Side-chain replacements in a minibinder for a Pseudomonas acyl carrier protein

Target, acyl carrier protein from Pseudomonas: MLTQTCPTFSAGELSRWLATRIADYVNLPLDAIEPDVPLSEYGLDSVYALTLVGEVGTHLGMAVDPTVIWDFPTLRTLAQALASNAGSC

Starting binder: SLSFLKVDEREVLRALEILKGTMEGMRVEAIVVLAKAWHATDSPEEKARLRRVLRHHARKGREMARGMSPEVRRIVLNLIREVDRVIQ

This is the structural model for those sequences.
Amino acid sequence: MLTQTCPTFSAGELSRWLATRIADYVNLPLDAIEPDVPLSEYGLDSVYALTLVGEVGTHLGMAVDPTVIWDFPTLRTLAQALASNAGSC
Amino acid sequence: SLSFLKVDEREVLRALEILKGTMEGMRVEAIVVLAKAWHATDSPEEKARLRRVLRHHARKGREMARGMSPEVRRIVLNLIREVDRVIQ
């Protein structure tokens, strides 16, 4: 019998994971990463943003649209969008 | 290097500095990075994938440019036009 293993993550789990990655990259405390602040305001550059998309794809075990951070530019909207895609598995 | 695009690289860098800290700046920088990747790869599949991503960013970039100062808007729109030209 095939075992279907599809990593699933809630929006809350993804938000915490993303916040941890971003806080570490920009050298801020985790609680400084707020849900409705555009991510550009933390000083992310596009190289890191594109890299983060790849890391998200690896973390979720799925292909991720490389524009997703720009389409959903806050922690809340990005996490919600990613959770919706992962739930489709 | 942006030599494969007919743009003034110094102007592009100045626009990026002016847009620093904004989602608009991150998008312009992403367009540059993705265009360089498109130019560098020999894989037709990768070129096709990068072209689709670049078209998305080009479309959104033209929309966001409406809110830029006239100088920055001119630079960004010219960059986007050149990227569209080469990836076609």

All structures and outcomes below were computed, and none rests on a binding measurement.

Step 1. The binder replacements Ala30→Met and Leu34→Ala, both in helix 2, were computed to be unfavorable. Ala30 had rested against target Trp70, and Leu34 against target Leu50. The variant could not be placed reliably on the target. Methionine may have crowded the tryptophan, or alanine may have been too short to reach the leucine. The starting binder remained the working design.

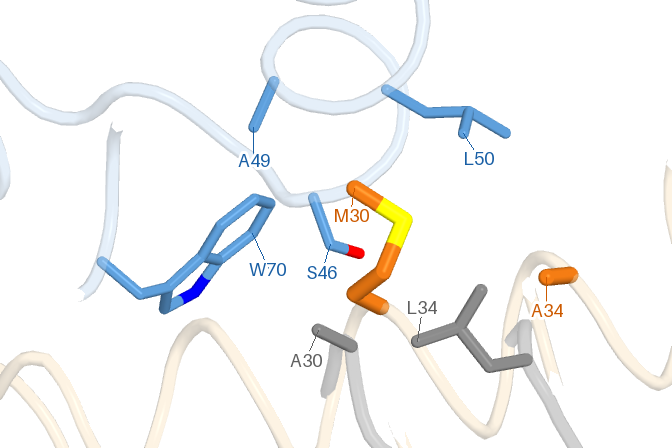
Ala30→Met and Leu34→Ala near target Leu50 and Trp70, with old side chains in gray, new ones in orange and target residues in blue. These views use one predicted model apiece and draw its polar contacts as dashes; a bond that most other predictions lack is treated as absent in the text.

Step 2. Arg27→His in helix 2, with Arg49→Glu and Lys60→Gly in helix 3, was inferior by the score. Binder Arg27 had lain against target Trp70, Lys60 had only grazed target Asp71, and Arg49 had no consistent contact. No dependable binding geometry emerged. Losing positive charge opposite an acidic target might have mattered, as might glycine's tendency to loosen a helix. None of the three was kept.

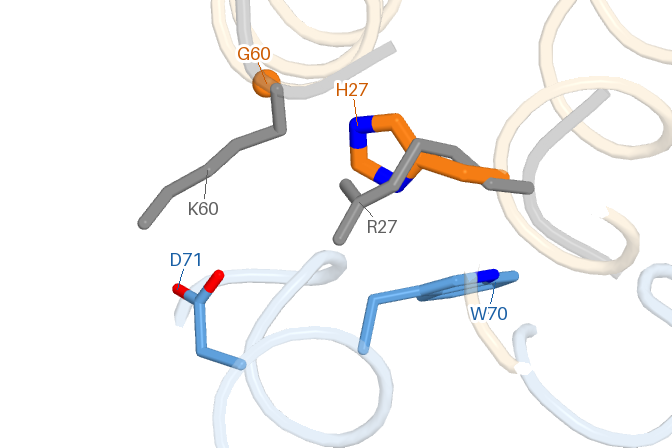
Arg27→His and Lys60→Gly with target Trp70 and Asp71.

Step 3. With Met23→Thr, Met26→Leu and Ala30→Trp, the design was expected to be a weaker binder. All three original helix 2 residues had touched target Trp70. Binder Met23 had also met target Ser40 and Pro73, with a backbone hydrogen bond to the serine, while Met26 had met target Ser40 and Leu44. The variant's placement was uncertain, perhaps because so much of one patch was reshaped at once. It was dropped.

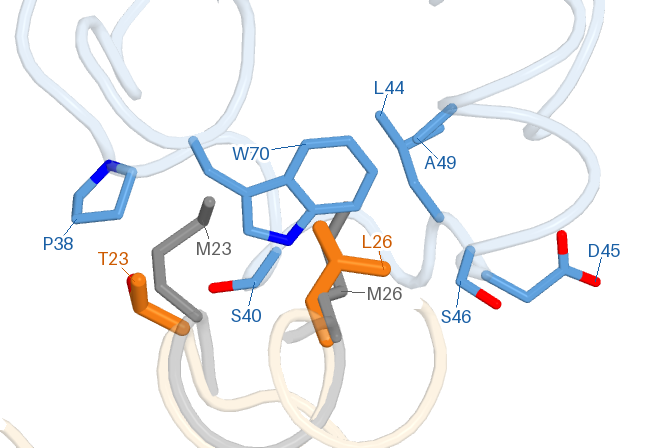
Met23→Thr and Met26→Leu, laid onto the earlier design's pose, near target Ser40, Leu44 and Trp70.

Step 4. The modelled interaction got weaker with Arg27→Glu alone. The binder's arginine had packed against target Trp70, and the glutamate variant had no convincing docked arrangement. A shorter, negative side chain is probably a poor partner for an indole ring, especially beside target Asp71. Arginine stayed in the working design.

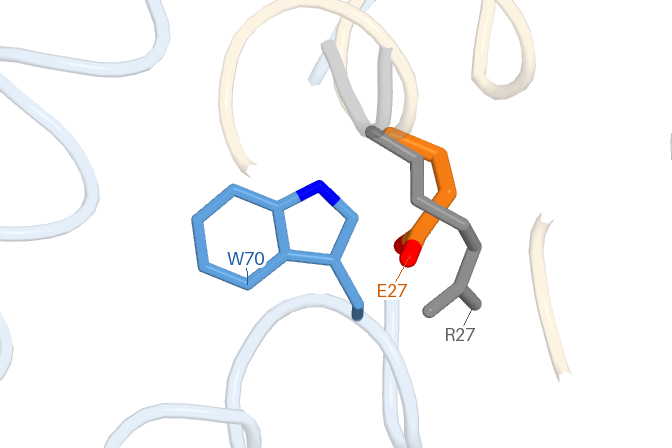
Arg27→Glu, laid onto the earlier design's pose, beside target Trp70.

Step 5. His57→Phe and Glu63→Gln, both in helix 3, made a design far superior by the score. Binder His57 had touched target Thr67 and Trp70; phenylalanine kept both contacts and added target Pro66. Its larger, nonpolar ring plausibly suited the proline and tryptophan better. Binder position 63 had no lasting contact before or after, though its loss of charge could have contributed. Both replacements entered the working design.

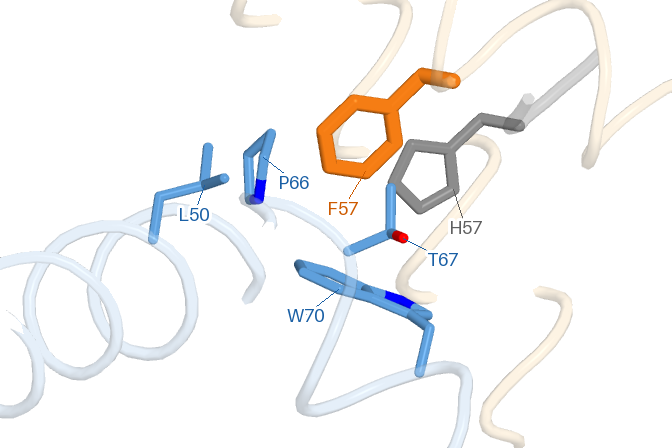
His57→Phe among target Leu50, Pro66, Thr67 and Trp70.

Step 6. Met23→Leu was computed to be strongly unfavorable. In the working design, Met23 lay against target Ser40, Ile69, Trp70 and Pro73 and made a backbone hydrogen bond to Ser40. Leucine retained only Trp70 and Pro73. Binder Met26 picked up target Asp45 and Ser46, while binder His56 lost target Thr67. The site apparently needed methionine's slender, flexible chain, which a branched residue could not imitate. Met23 was retained.

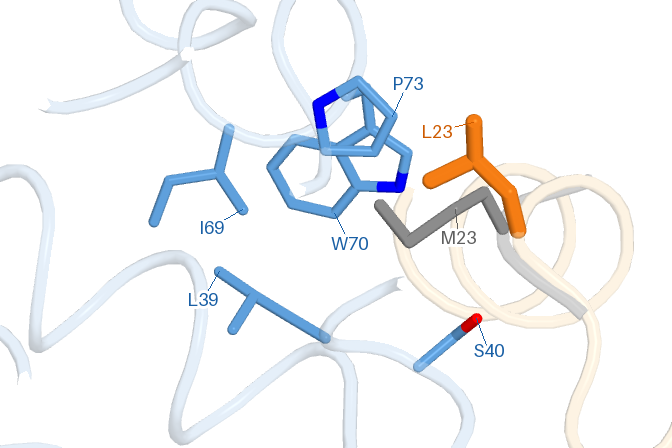
Met23→Leu among target Ser40, Ile69, Trp70 and Pro73.

Step 7. Lys60→Ile gave a design expected to be a weaker binder. By now the helix 3 lysine formed a salt bridge with target Asp71, whereas isoleucine made no persistent contact with the target. The shorter, uncharged side chain could not pair with a carboxylate, which probably explained the decline. The working design kept its lysine.

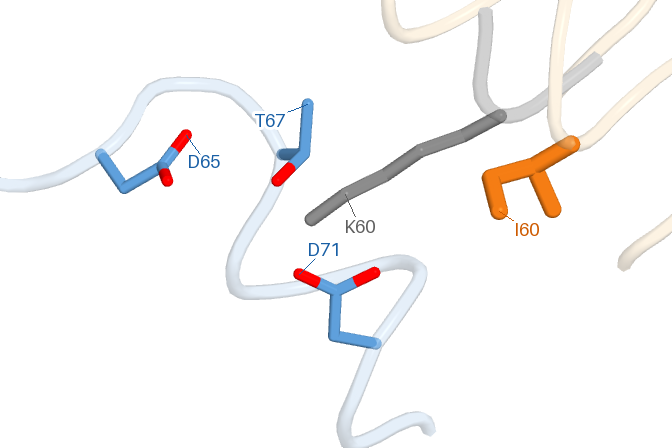
Lys60→Ile near target Asp65, Thr67 and Asp71.

Step 8. Thr22→Asn, Glu29→Leu and His56→Asn together were far inferior by the score. In the binder, loop residue Thr22 had brushed target Ser40, and His56 in helix 3 had touched target Thr67. Glu29 in helix 2 had packed against target Ser46 and hydrogen-bonded to its backbone, a bond leucine's side chain cannot make. The variant lacked a trustworthy pose, so the blame could not be assigned. All three were discarded.

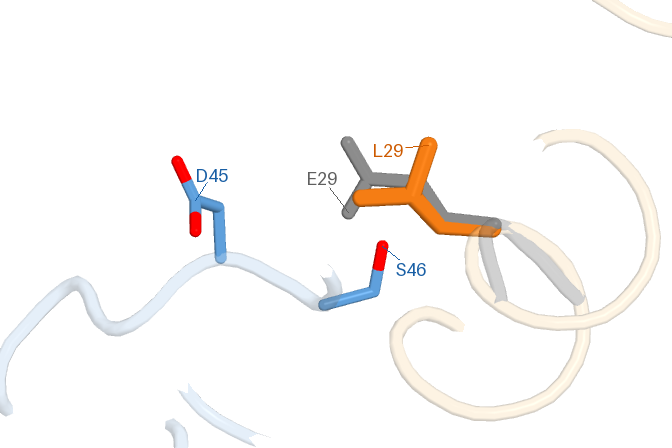
Glu29→Leu, laid onto the earlier design's pose, near target Asp45 and Ser46.

Step 9. Val12→Ile and Leu13→Glu in helix 1, combined with His56→Arg, were computed to be favorable. Binder position 56 traded its packing against target Thr67 for a salt bridge with target Asp65, which suited arginine's length and charge. Neither helix 1 position held a contact with the target before or after. The new ion pair was a plausible cause, but it was not tested alone. All three were carried forward.

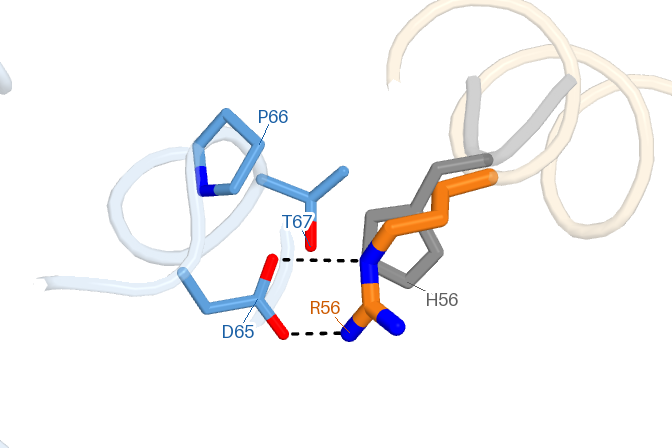
His56→Arg beside target Asp65, Pro66 and Thr67.

Step 10. Under Glu29→Ser and Ala30→Val, the modelled interaction got much weaker. The binder's glutamate had bonded to the backbone of target Ser46, and its alanine had sat against target Trp70. No reliable complex was predicted for the variant. Serine may have fallen short of the target, or the branched valine may have crowded the tryptophan. The working design was unchanged.

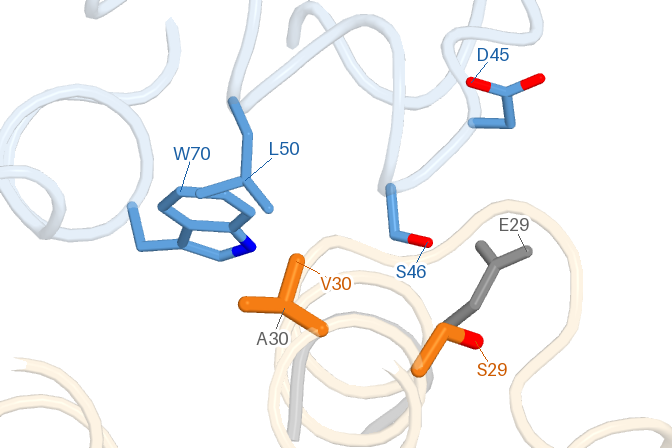
Glu29→Ser and Ala30→Val with target Asp45, Ser46, Leu50 and Trp70.

Step 11. Arg27→Gly was inferior by the score. Where arginine had packed against target Trp70, glycine scarcely reached it. Contacts appeared elsewhere: binder Met23 made a backbone hydrogen bond to Trp70, Lys60 packed against the same residue, and Arg56 met target Pro66. These apparently did not offset the lost cover over the ring or the added flexibility in helix 2. The replacement was not adopted.

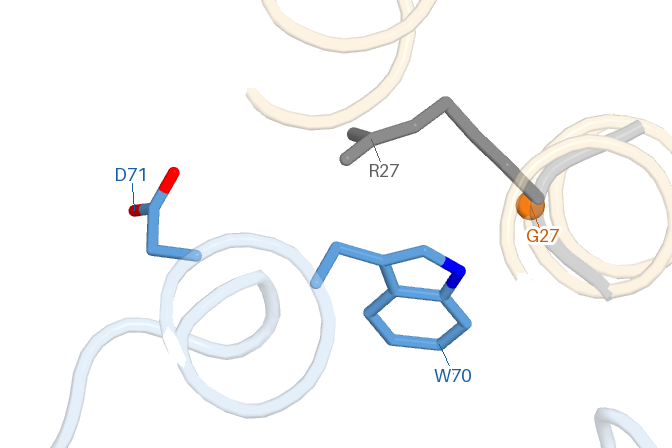
Arg27→Gly near target Trp70 and Asp71.

Step 12. The single replacement Met26→Gln was expected to make a much weaker binder. The helix 2 methionine had lain across target Ser40, Leu44 and Trp70, and with glutamine the binder's position became uncertain. The two side chains are similar in length, so the likely problem was a polar amide between the target's leucine and tryptophan. Met26 stayed.

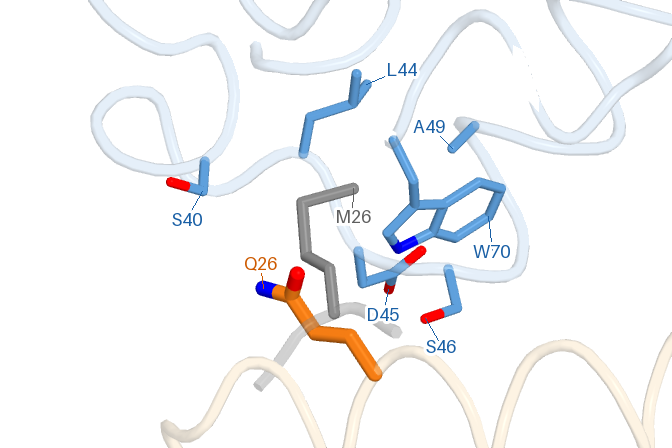
Met26→Gln among target Ser40, Leu44, Ser46, Ala49 and Trp70.

Step 13. With Arg27→Leu, the modelled interaction got stronger. Leucine packed against target Trp70, as arginine had. Binder Met23 gained a backbone hydrogen bond to Trp70, and Lys60 gained packing against target Thr67 and Trp70, while Glu29 lost its hydrogen bond to target Ser46. Some of the same gains had accompanied glycine, so they were unlikely to be the whole explanation. Leucine probably helped by offering the ring a nonpolar surface that glycine and glutamate lacked. It joined the working design.

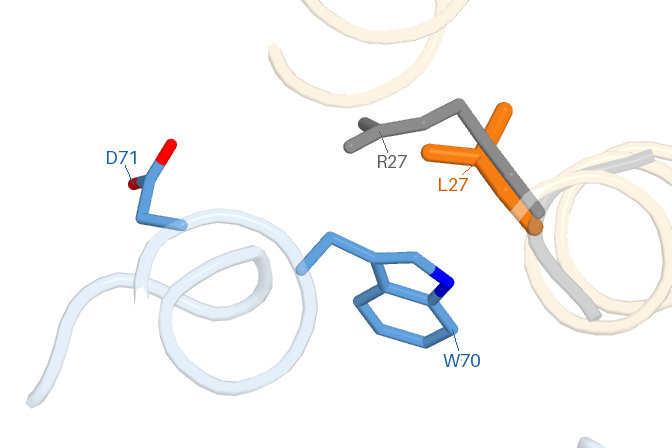
Arg27→Leu near target Trp70 and Asp71.

Step 14. Met23→Val, Val33→Lys and Phe57→Met were computed to be highly unfavorable. Binder Met23 had engaged target Ser40, Ile69, Trp70 and Pro73, and Val33 in helix 2 had touched target Val47. Binder Phe57 by now spanned target Leu50, Pro66, Thr67 and Trp70. The variant found no credible pose. Shortening one nonpolar side chain, charging another and removing an aromatic ring could each have done harm. None was carried forward.

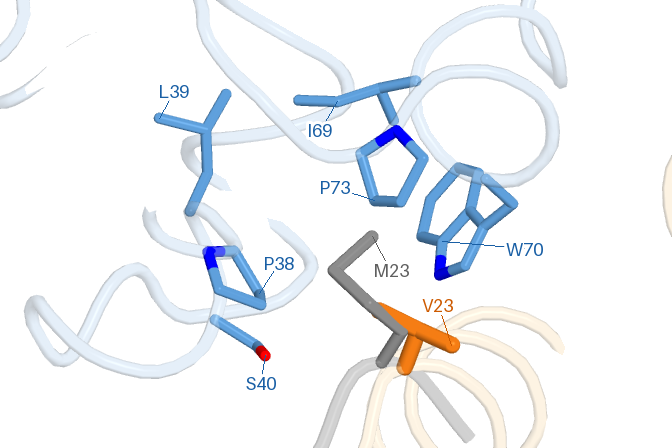
Met23→Val among target Ser40, Ile69, Trp70 and Pro73.

Step 15. The helix 2 combination Leu27→Ile, Val33→Ala and Leu34→Phe proved far inferior by the score. Binder Ile27 still touched target Trp70, and Phe34 still touched target Leu50. Ala33, however, no longer held target Val47, and binder Met26 lost target Leu44. Thinner nonpolar packing may have been responsible, although a poorer fit of the isoleucine or phenylalanine could not be excluded. The set was rejected.

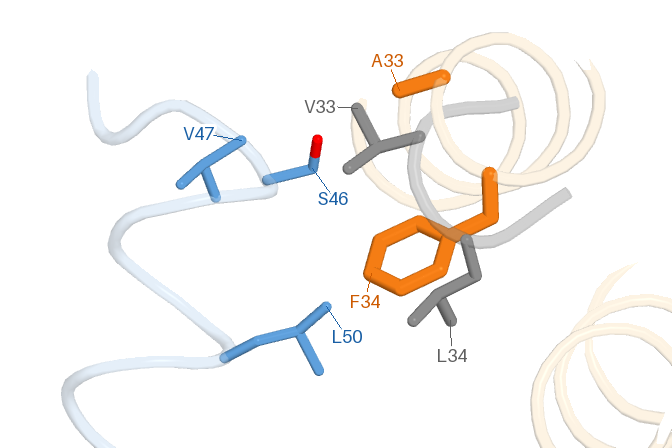
Val33→Ala and Leu34→Phe with target Ser46, Val47 and Leu50.

Step 16. A much weaker binder was expected from Leu27→Phe, Ala30→Asn and Lys60→Tyr. All three original residues had bordered target Trp70, and Lys60 had also touched target Thr67 and paired with target Asp71. The prediction settled on no clear arrangement. Tyrosine could not supply the salt bridge, and bulkier groups may have crowded the tryptophan. The working design stood.

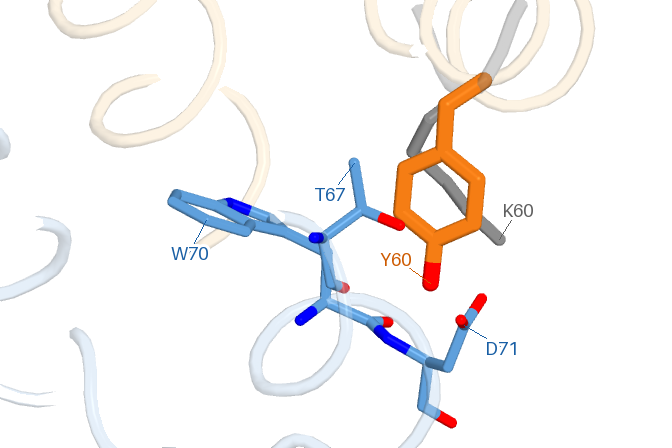
Lys60→Tyr, laid onto the earlier design's pose, near target Thr67, Trp70 and Asp71.

Step 17. The modelled interaction got far weaker with Phe57→Ser and Lys60→Arg. Binder Ser57 hydrogen-bonded to target Trp70 but gave up phenylalanine's packing against target Leu50, Pro66, Thr67 and Trp70. Arg60 preserved the Asp71 salt bridge and the Trp70 contact, though not the one with Thr67. Binder Arg56 gained packing against target Asp65 and Thr67, while Met23 lost its backbone bond to Trp70 and Met64 lost touch with that residue. The missing ring seemed the likelier cause, but was not isolated. Neither replacement was kept.

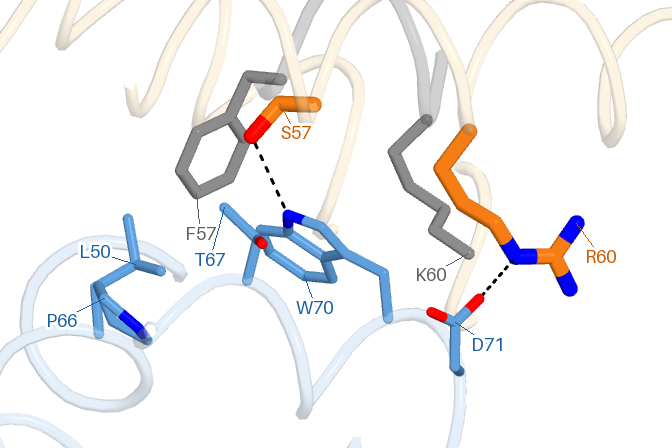
Phe57→Ser and Lys60→Arg with target Leu50, Pro66, Thr67, Trp70 and Asp71.

The best design overall came from step 13 and carried Val12→Ile, Leu13→Glu, Arg27→Leu, His56→Arg, His57→Phe and Glu63→Gln. It was far superior to the start by the score, and its interface was predicted with confidence.

Final binder: SLSFLKVDEREIERALEILKGTMEGMLVEAIVVLAKAWHATDSPEEKARLRRVLRRFARKGRQMARGMSPEVRRIVLNLIREVDRVIQ

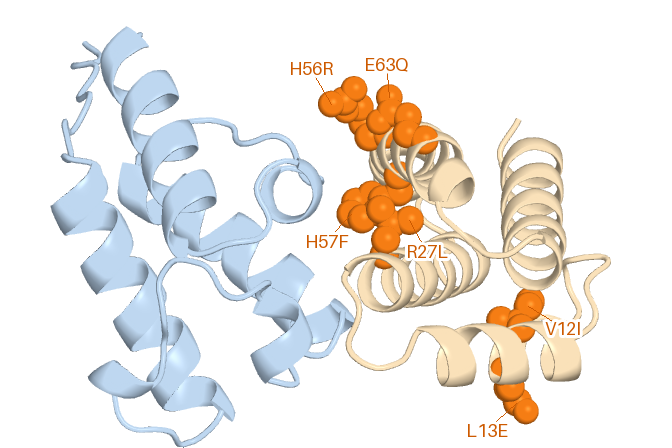
The whole final complex, with the target in pale blue, the binder in pale orange and side chains that differ from the start as orange spheres.

The predictions favor a binder that surrounds target Trp70 with mostly nonpolar side chains, here Met23, Met26, Leu27, Ala30, Phe57 and Met64. Single replacements support methionine at 23, reaching target Ile69 and Pro73, methionine at 26, reaching target Leu44, and leucine at 27. Combined replacements suggest, less firmly, an aromatic ring at 57 over target Pro66, a small residue at 30, and Val33 and Leu34 opposite target Val47 and Leu50. Around this patch, the models favor long, positive side chains, with binder Lys60 paired to target Asp71 and Arg56 to target Asp65. Binder Gly21 and Met23 add backbone hydrogen bonds to target Ser40.

The predictions argue against branched side chains at binder position 23, a polar amide at 26, an acid or glycine at 27, and loss of the positive charge at 60. Every variant that enlarged Ala30 or replaced Glu29 or Phe57 was also computed to be unfavorable, though always alongside other changes.